# Substitutions in a nanobody designed against DivIVA

The target is the cell division protein DivIVA from Alicyclobacillaceae.

Target sequence: MGKKKYFTLAEANALVPRLETMLGQLQGLKRDLQRKYHQLQEIKKAYSEASTLQRDAFFQEEAELEFLMWSANSMLQQILDTGVEVKDIDTGLCDFYAVMGGQEIYLCWKQGEPEITHWHGIYEGFIGRKKFE

Starting nanobody, numbered sequentially along the chain: QLQLQESGPGLVKPSETLSLTCTVSGGSISTILYYWSWIRQPPGKGLEWIGHIYPNGSTKYNPSLKNRVTISVDTSKNQFSLKLSSVTAADTAVYYCARGFGILDVELSRGQGTLVTVSS

Predicted structure:
């Protein structure tokens, strides 16, 4: 875990279609998690006298939430196992550690871009990214 | 079921450092989407968020506790800790550790709490 993976532009671009899919799946899981969590909170608010059936339904909803949490954690781990750094899940910002002109930099990709066309310095971020050329 | 247990001295002298440990059982502290929080409740007052830490060491702290707070994680012991320096009587509170879920930024579970009194 202490050693960073360095990417060439070709290696990073090869991951883009896979990252598009995995980020989309993670974002969908996040929406499902938000919905399920909200449902659980509404059940708790409405809950003044518990019946056995309502308690069973509550436990089922909790189990579904736990499953979604495990699924989201697993998906994010799969993304991180590629060596990419996920900077923002909601907007799909990813950085690829690389060397350009003898300098360590990040190749910078945002979900929806068909290929990587930008980079930035280690201490810069998406806002400071520069186009190749 | 994941459980959280606070431990540490119940009495701390003014100007000293309050130090607490939270032991996590029934689950791993290393799950990347969870963050681990410290919260406190002074007598007769509402809950105050102190800060949190992710397993990778990334922290956020309540600005009002400004430079007095350190939260750390020890994944090998499945524990995280709080140090609050230069305490005064105002730091007397029940201290809770808690687990949050980063994707939703919500609290999932909370320990029973431990009273820490700051007194001579």

Every structure and binding outcome here comes from prediction rather than measurement.

## Step 1: Leu104Pro

Can we make the substitution Leu104Pro, in the binder's CDR3 loop, without losing binding?

Result: No, predicted binding drops sharply relative to the starting design.

Binder Leu104 lies against target Leu33, Gln34 and Tyr37, all in a helix. With proline, no reliable bound arrangement emerges. Proline has less reach and constrains the backbone, so it probably cannot cover that surface as leucine does. The starting design remains the template, the best design so far.

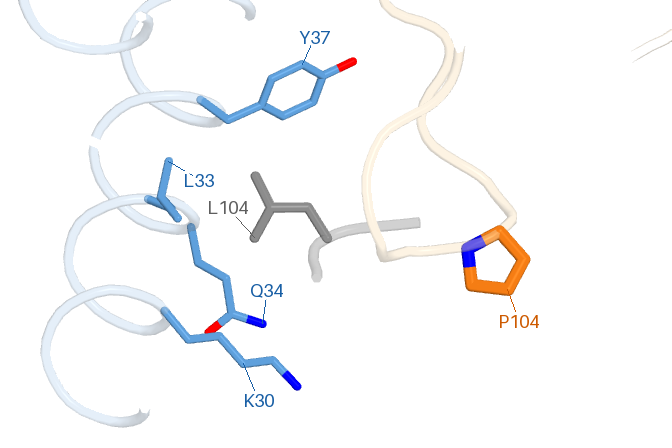
Leu104Pro is overlaid on the earlier design's pose, with the old side chain gray, the new one orange, and target Lys30, Leu33, Gln34 and Tyr37 blue. Throughout, dashed lines are the polar contacts of just the one model drawn; the description keeps to bonds found in a majority of the models.

## Step 2: Ile32Val

Is Ile32Val, in the binder's CDR1 loop, expected to improve, impair or maintain binding?

Result: It is predicted to improve binding.

Binder Ile32 touches target Leu76 and Gln77, and its backbone hydrogen-bonds to Asn73. Valine keeps Leu76 and gains Leu80, while the Gln77 contact and the hydrogen bond disappear. One carbon smaller but still branched next to the backbone, it may sit more comfortably against the two target leucines. Val32 joins the template.

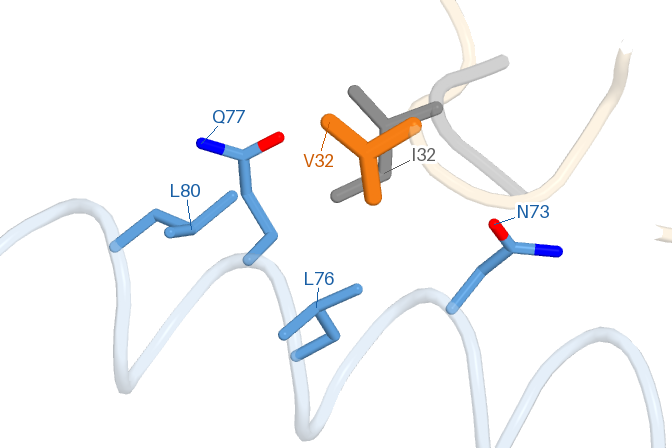
Ile32Val is shown with target Asn73, Leu76, Gln77 and Leu80.

## Step 3: Tyr34Thr and Val106Leu

Are Tyr34Thr in CDR1 and Val106Leu in CDR3 together likely to hurt the interaction?

Result: Yes, they are predicted to hurt it badly.

Binder Tyr34 has no steady target contact in this template, while Val106 rests on target Tyr37. The variant cannot be placed on the target with confidence. Either substitution could be responsible, since even a residue without contacts can support a loop's shape. Neither is kept.

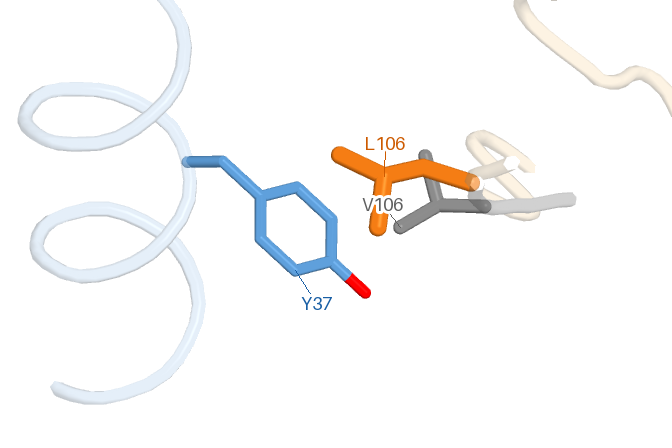
Val106Leu is shown beside target Tyr37.

## Step 4: Ile103Glu

What does Ile103Glu, in CDR3, do to complex formation?

Result: Complex formation is predicted to be strongly disfavoured.

In the template, binder Ile103 meets target Leu26 and Lys30. Glutamate might seem a natural partner for lysine, yet the variant has no dependable pose. Much of a lysine side chain is hydrocarbon, so this patch probably suits a nonpolar partner and makes a charge costly to bury. Ile103 stays.

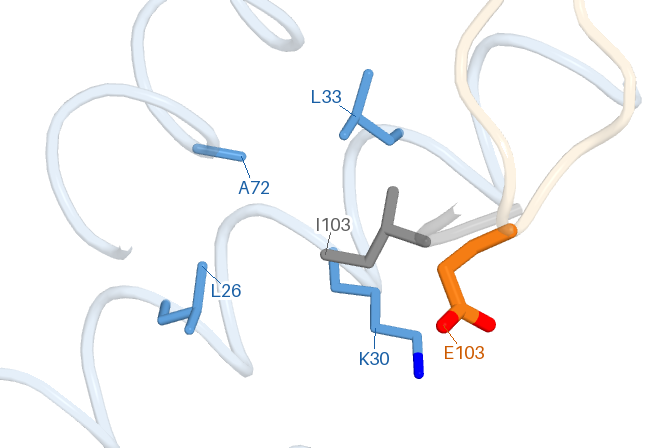
Ile103Glu is shown with target Leu26, Lys30, Leu33 and Ala72.

## Step 5: Val106Leu

Weaker or stronger: the binder with Val106Leu alone?

Result: Much weaker, by prediction.

The contact between binder Val106 and target Tyr37 gives way to an uncertain placement of the nanobody. Leucine is also hydrophobic, but it is longer and branches farther from the backbone, which suggests that the aromatic ring needs a compact neighbour. This substitution is enough to account for step 3, leaving the effect of Tyr34Thr unknown. The template keeps Val106.

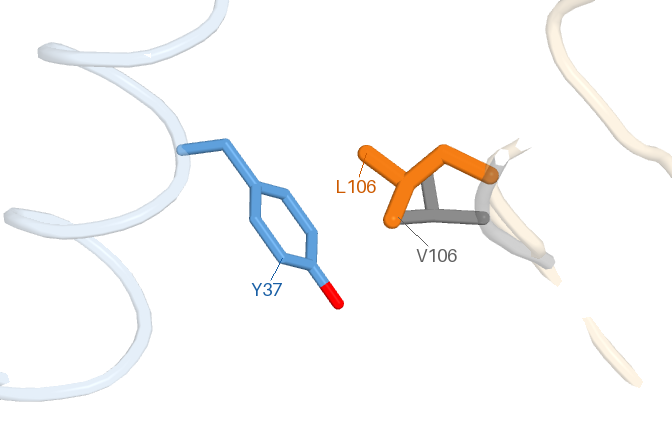
Val106Leu is shown next to target Tyr37.

## Step 6: Ile103Val

Is Ile103Val, in CDR3, bad news for binding?

Result: Yes, predicted binding falls, though less steeply than with glutamate.

Valine keeps isoleucine's nonpolar character and branching but lacks one carbon. Isoleucine reaches target Leu26 and Lys30, whereas the valine variant finds no convincing bound position. Being hydrophobic is apparently insufficient here, and reach may matter too. The template is unchanged.

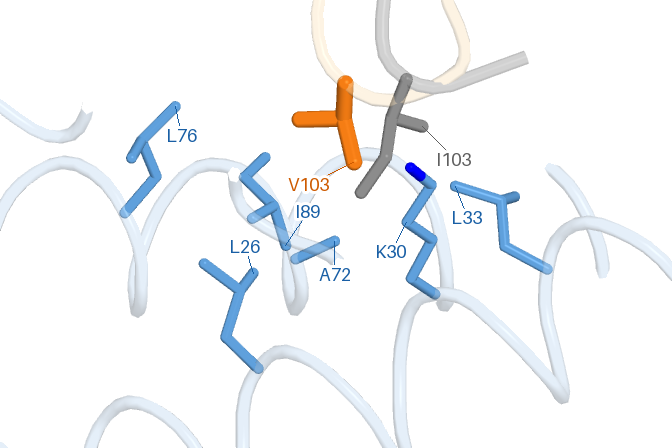
Ile103Val is shown with target Leu26, Lys30, Leu33, Ala72, Leu76 and Ile89.

## Step 7: Phe101Ser and Leu108Met

Can we order a binder with Phe101Ser and Leu108Met, both in CDR3, without worrying about binding?

Result: No, binding is expected to drop steeply.

Binder Phe101 bridges target Leu33 and Met69, and binder Leu108 also leans on Met69. The variant yields no trustworthy complex. Replacing a broad aromatic ring with small, polar serine plausibly leaves that hydrophobic surface uncovered, but its effect cannot be separated from the methionine's. Both are set aside.

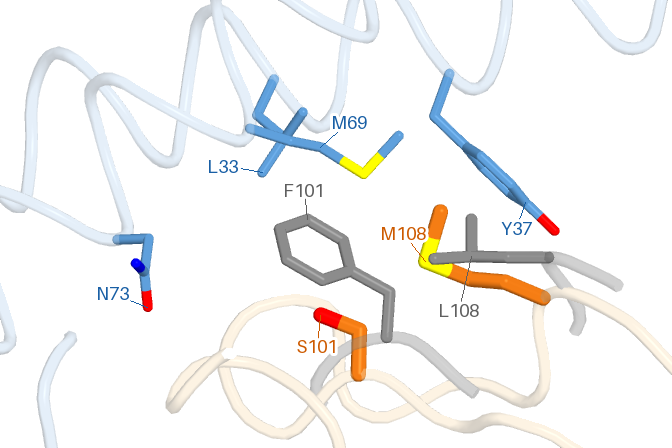
Phe101Ser and Leu108Met are shown with target Leu33, Tyr37, Met69 and Asn73.

## Step 8: Leu104Arg

Would you estimate that Leu104Arg, in CDR3, improves, impairs or maintains predicted binding?

Result: It is expected to impair binding severely.

Arginine is long enough to span leucine's site on target Leu33, Gln34 and Tyr37, but it is flexible and charged, and the variant does not settle into a clear pose. Taken with proline, this suggests that the site favours leucine's combination of shape and nonpolar surface. The template retains Leu104.

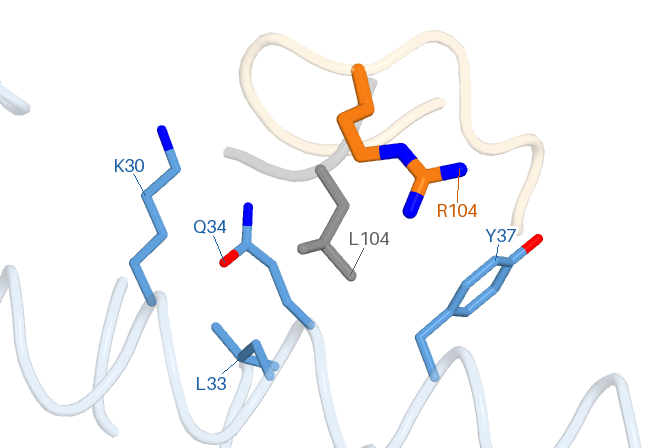
Leu104Arg is overlaid on the earlier design's pose, with target Lys30, Leu33, Gln34 and Tyr37.

## Step 9: Phe101Arg and Val106Tyr

Could you say whether the CDR3 pair Phe101Arg and Val106Tyr is likely to hurt the interaction?

Result: Yes, it is predicted to do great harm.

Binder Phe101 covers target Leu33 and Met69, and binder Val106 meets target Tyr37; the variant's contacts cannot be assigned reliably. Arginine brings charge to a nonpolar patch, while tyrosine adds bulk where even leucine fares poorly. Either could explain the loss, and neither enters the template.

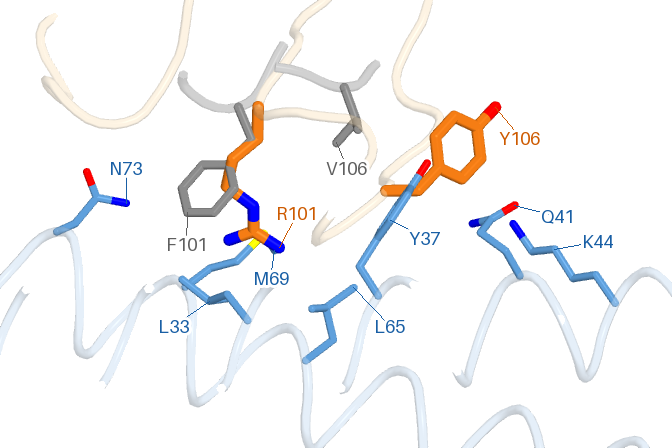
Phe101Arg and Val106Tyr are overlaid on the earlier design's pose, with target residues including Leu33, Tyr37 and Met69.

## Step 10: Ser30Thr and Thr31Val

How do Ser30Thr and Thr31Val, both in CDR1, affect complex formation?

Result: Complex formation is predicted to be favoured.

Binder position 30 makes no lasting target contact before or after, and position 31 touches target Asn73 either way, so the contacts do not explain the gain. Valine replaces threonine's hydroxyl with a methyl group, which may be easier to bury, but the credit belongs to the pair. Both join the template.

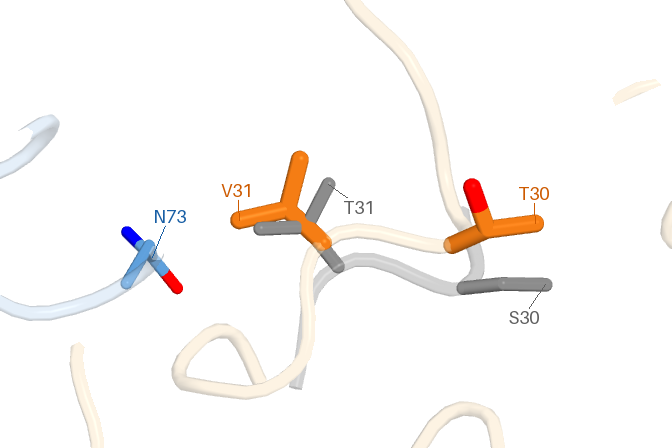
Ser30Thr and Thr31Val are shown with target Asn73.

## Step 11: Ile103Leu

Weaker or stronger: the binder with Ile103Leu in CDR3?

Result: Stronger, as modelled.

Binder position 103 keeps its contact with target Lys30 and exchanges Leu26 for Ile89, which lies in a target loop. Leucine matches isoleucine in size but carries its branch farther out. That fits the idea that this position benefits from nonpolar reach, which neither valine nor glutamate supplies. Leu103 is carried forward.

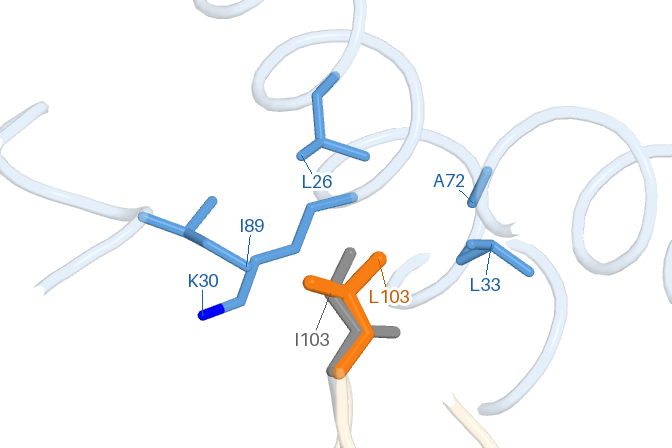
Ile103Leu is shown with target Leu26, Lys30, Leu33, Ala72 and Ile89.

## Step 12: Val31Ile and Leu33Ile

Are Val31Ile and Leu33Ile, in the binder's CDR1, bad news for binding?

Result: No, the prediction is good news.

Binder Ile31 only grazes target Asn73, which valine contacts more fully. Binder Leu33 touches target Ala72, Asn73 and Leu76 and has a backbone hydrogen bond to Asn73; Ile33 instead rests against Met69 and Asn73, without that bond.

Other contacts shift too. Binder Val32 gains a backbone hydrogen bond to target Asn73 and a contact with Gln77, and binder Tyr34 reaches target Met69. Binder Leu108 leaves Met69, and Leu103 stops packing against target Lys30 and Ile89, though its backbone hydrogen-bonds to Lys30. The gain may reflect a better seating of CDR1, with neither substitution isolated. Both enter the template.

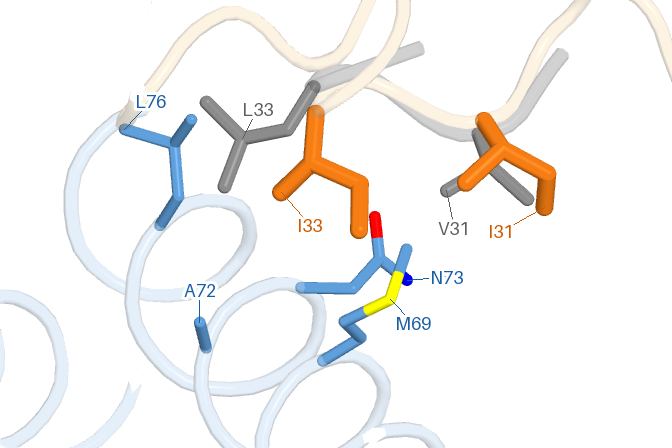
Val31Ile and Leu33Ile are shown with target Met69, Ala72, Asn73 and Leu76.

## Step 13: Leu103Tyr and Leu104Ser

Can we introduce Leu103Tyr and Leu104Ser into CDR3 without losing binding?

Result: No, computed binding falls a long way.

Binder Leu103 holds target Lys30 through its backbone, and Leu104 covers target Leu33, Gln34 and Tyr37. With both replaced, the bound arrangement becomes uncertain. Tyrosine may crowd the first site, and serine may be too small and polar for the second, but the pair cannot tell us which matters. Both leucines stay.

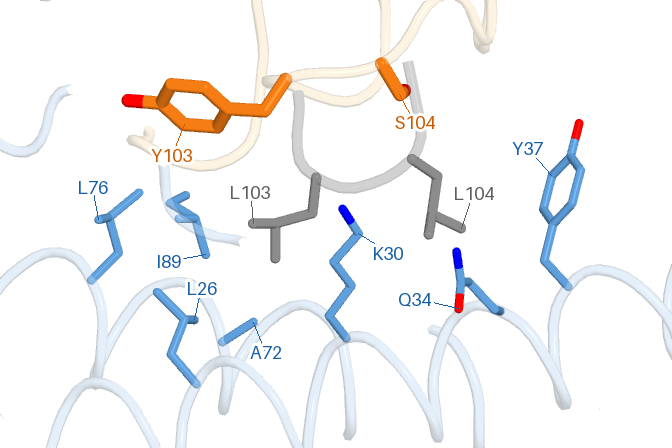
Leu103Tyr and Leu104Ser are overlaid on the earlier design's pose, with target residues including Lys30, Gln34, Tyr37 and Ile89.

## Step 14: Val32Ser

Is Val32Ser, in CDR1, expected to improve, impair or maintain binding?

Result: It is predicted to impair binding greatly.

Binder Val32 nestles against target Leu76, Gln77 and Leu80 and hydrogen-bonds to Asn73 through its backbone. Serine merely brushes all four, and binder Ile33 loses target Met69. New contacts from binder Leu104 to target Lys30 and from binder Leu108 to Met69 do not compensate. Serine probably offers the target's leucines too little nonpolar surface. Val32 stays.

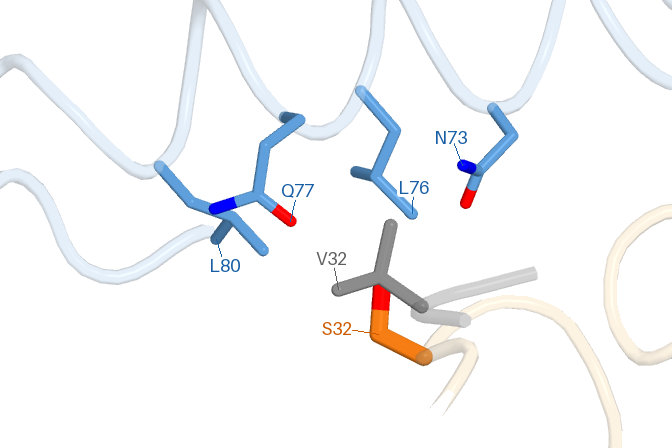
Val32Ser is shown with target Asn73, Leu76, Gln77 and Leu80.

## Step 15: Val32Leu

Is Val32Leu, at the same binder position, likely to hurt the interaction?

Result: Yes, the predicted loss is large.

Leucine still touches target Leu76, Gln77 and Leu80, but the backbone hydrogen bond to Asn73 is gone. The longer side chain may hold the loop away from the helix, so keeping the same neighbours need not mean keeping the same fit. The template is unchanged.

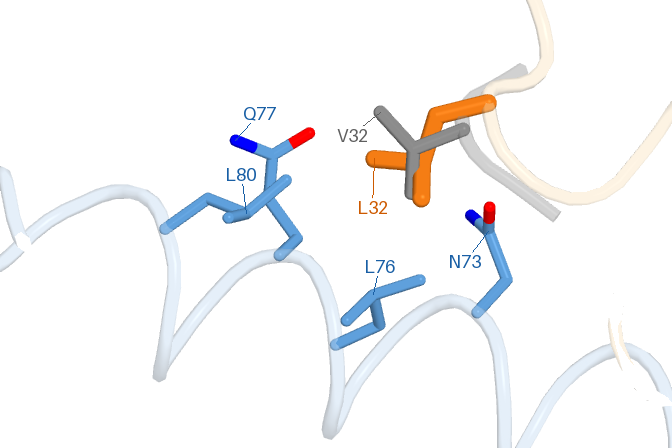
Val32Leu is shown with target Asn73, Leu76, Gln77 and Leu80.

## Step 16: Val32Ile and Phe101Tyr

What do Val32Ile in CDR1 and Phe101Tyr in CDR3 do to complex formation?

Result: Complex formation is predicted to be heavily disfavoured.

Binder Ile32 keeps target Leu76 and Gln77 but loses Leu80 and the hydrogen bond to Asn73. Binder Tyr101 meets target Leu33 and Met69, as phenylalanine does. Elsewhere, binder Ile33 trades target Met69 for Ala72 and Leu76, and binder Leu103 again packs against target Lys30.

Step 2 makes isoleucine a suspect, but tyrosine's hydroxyl on a nonpolar patch could also be costly. Neither is kept.

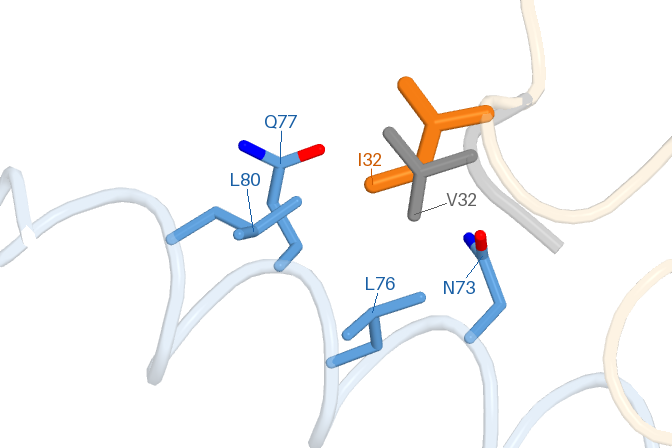
Val32Ile is shown with target Asn73, Leu76, Gln77 and Leu80.

## The resulting design and what the target favours

The best design is the template from step 12, carrying Ser30Thr, Thr31Ile, Ile32Val, Leu33Ile and Ile103Leu relative to the start. It is predicted to bind far better than the starting nanobody, with a confidently modelled interface.

Final sequence: QLQLQESGPGLVKPSETLSLTCTVSGGSITIVIYYWSWIRQPPGKGLEWIGHIYPNGSTKYNPSLKNRVTISVDTSKNQFSLKLSSVTAADTAVYYCARGFGLLDVELSRGQGTLVTVSS

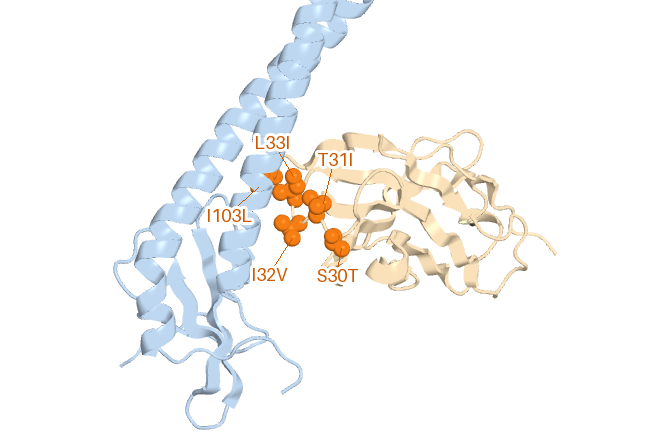
The whole final complex is shown with the target pale blue, the binder pale orange, and side chains that differ from the start as orange spheres.

What, then, does this target want? The predictions favour closely fitted hydrophobic side chains against its helical surface. In CDR1, they favour valine at 32, touching target Leu76, Gln77 and Leu80 with its backbone bonded to Asn73. Binder Ile33 and Tyr34 meet target Met69, although the evidence for Ile33, Ile31 and Thr30 comes only from paired substitutions.

In CDR3, they favour phenylalanine at 101 across target Leu33 and Met69, leucine at 103 beside Lys30, leucine at 104 over Leu33, Gln34 and Tyr37, and compact valine at 106 against Tyr37.

They argue against serine or a larger aliphatic residue at binder position 32, glutamate or valine at 103, proline or arginine at 104, and leucine at 106. Every replacement of Phe101 also fares poorly, though none is tested alone. Nonpolar character is only part of the preference: at 32, 103 and 106, a single carbon changes predicted binding.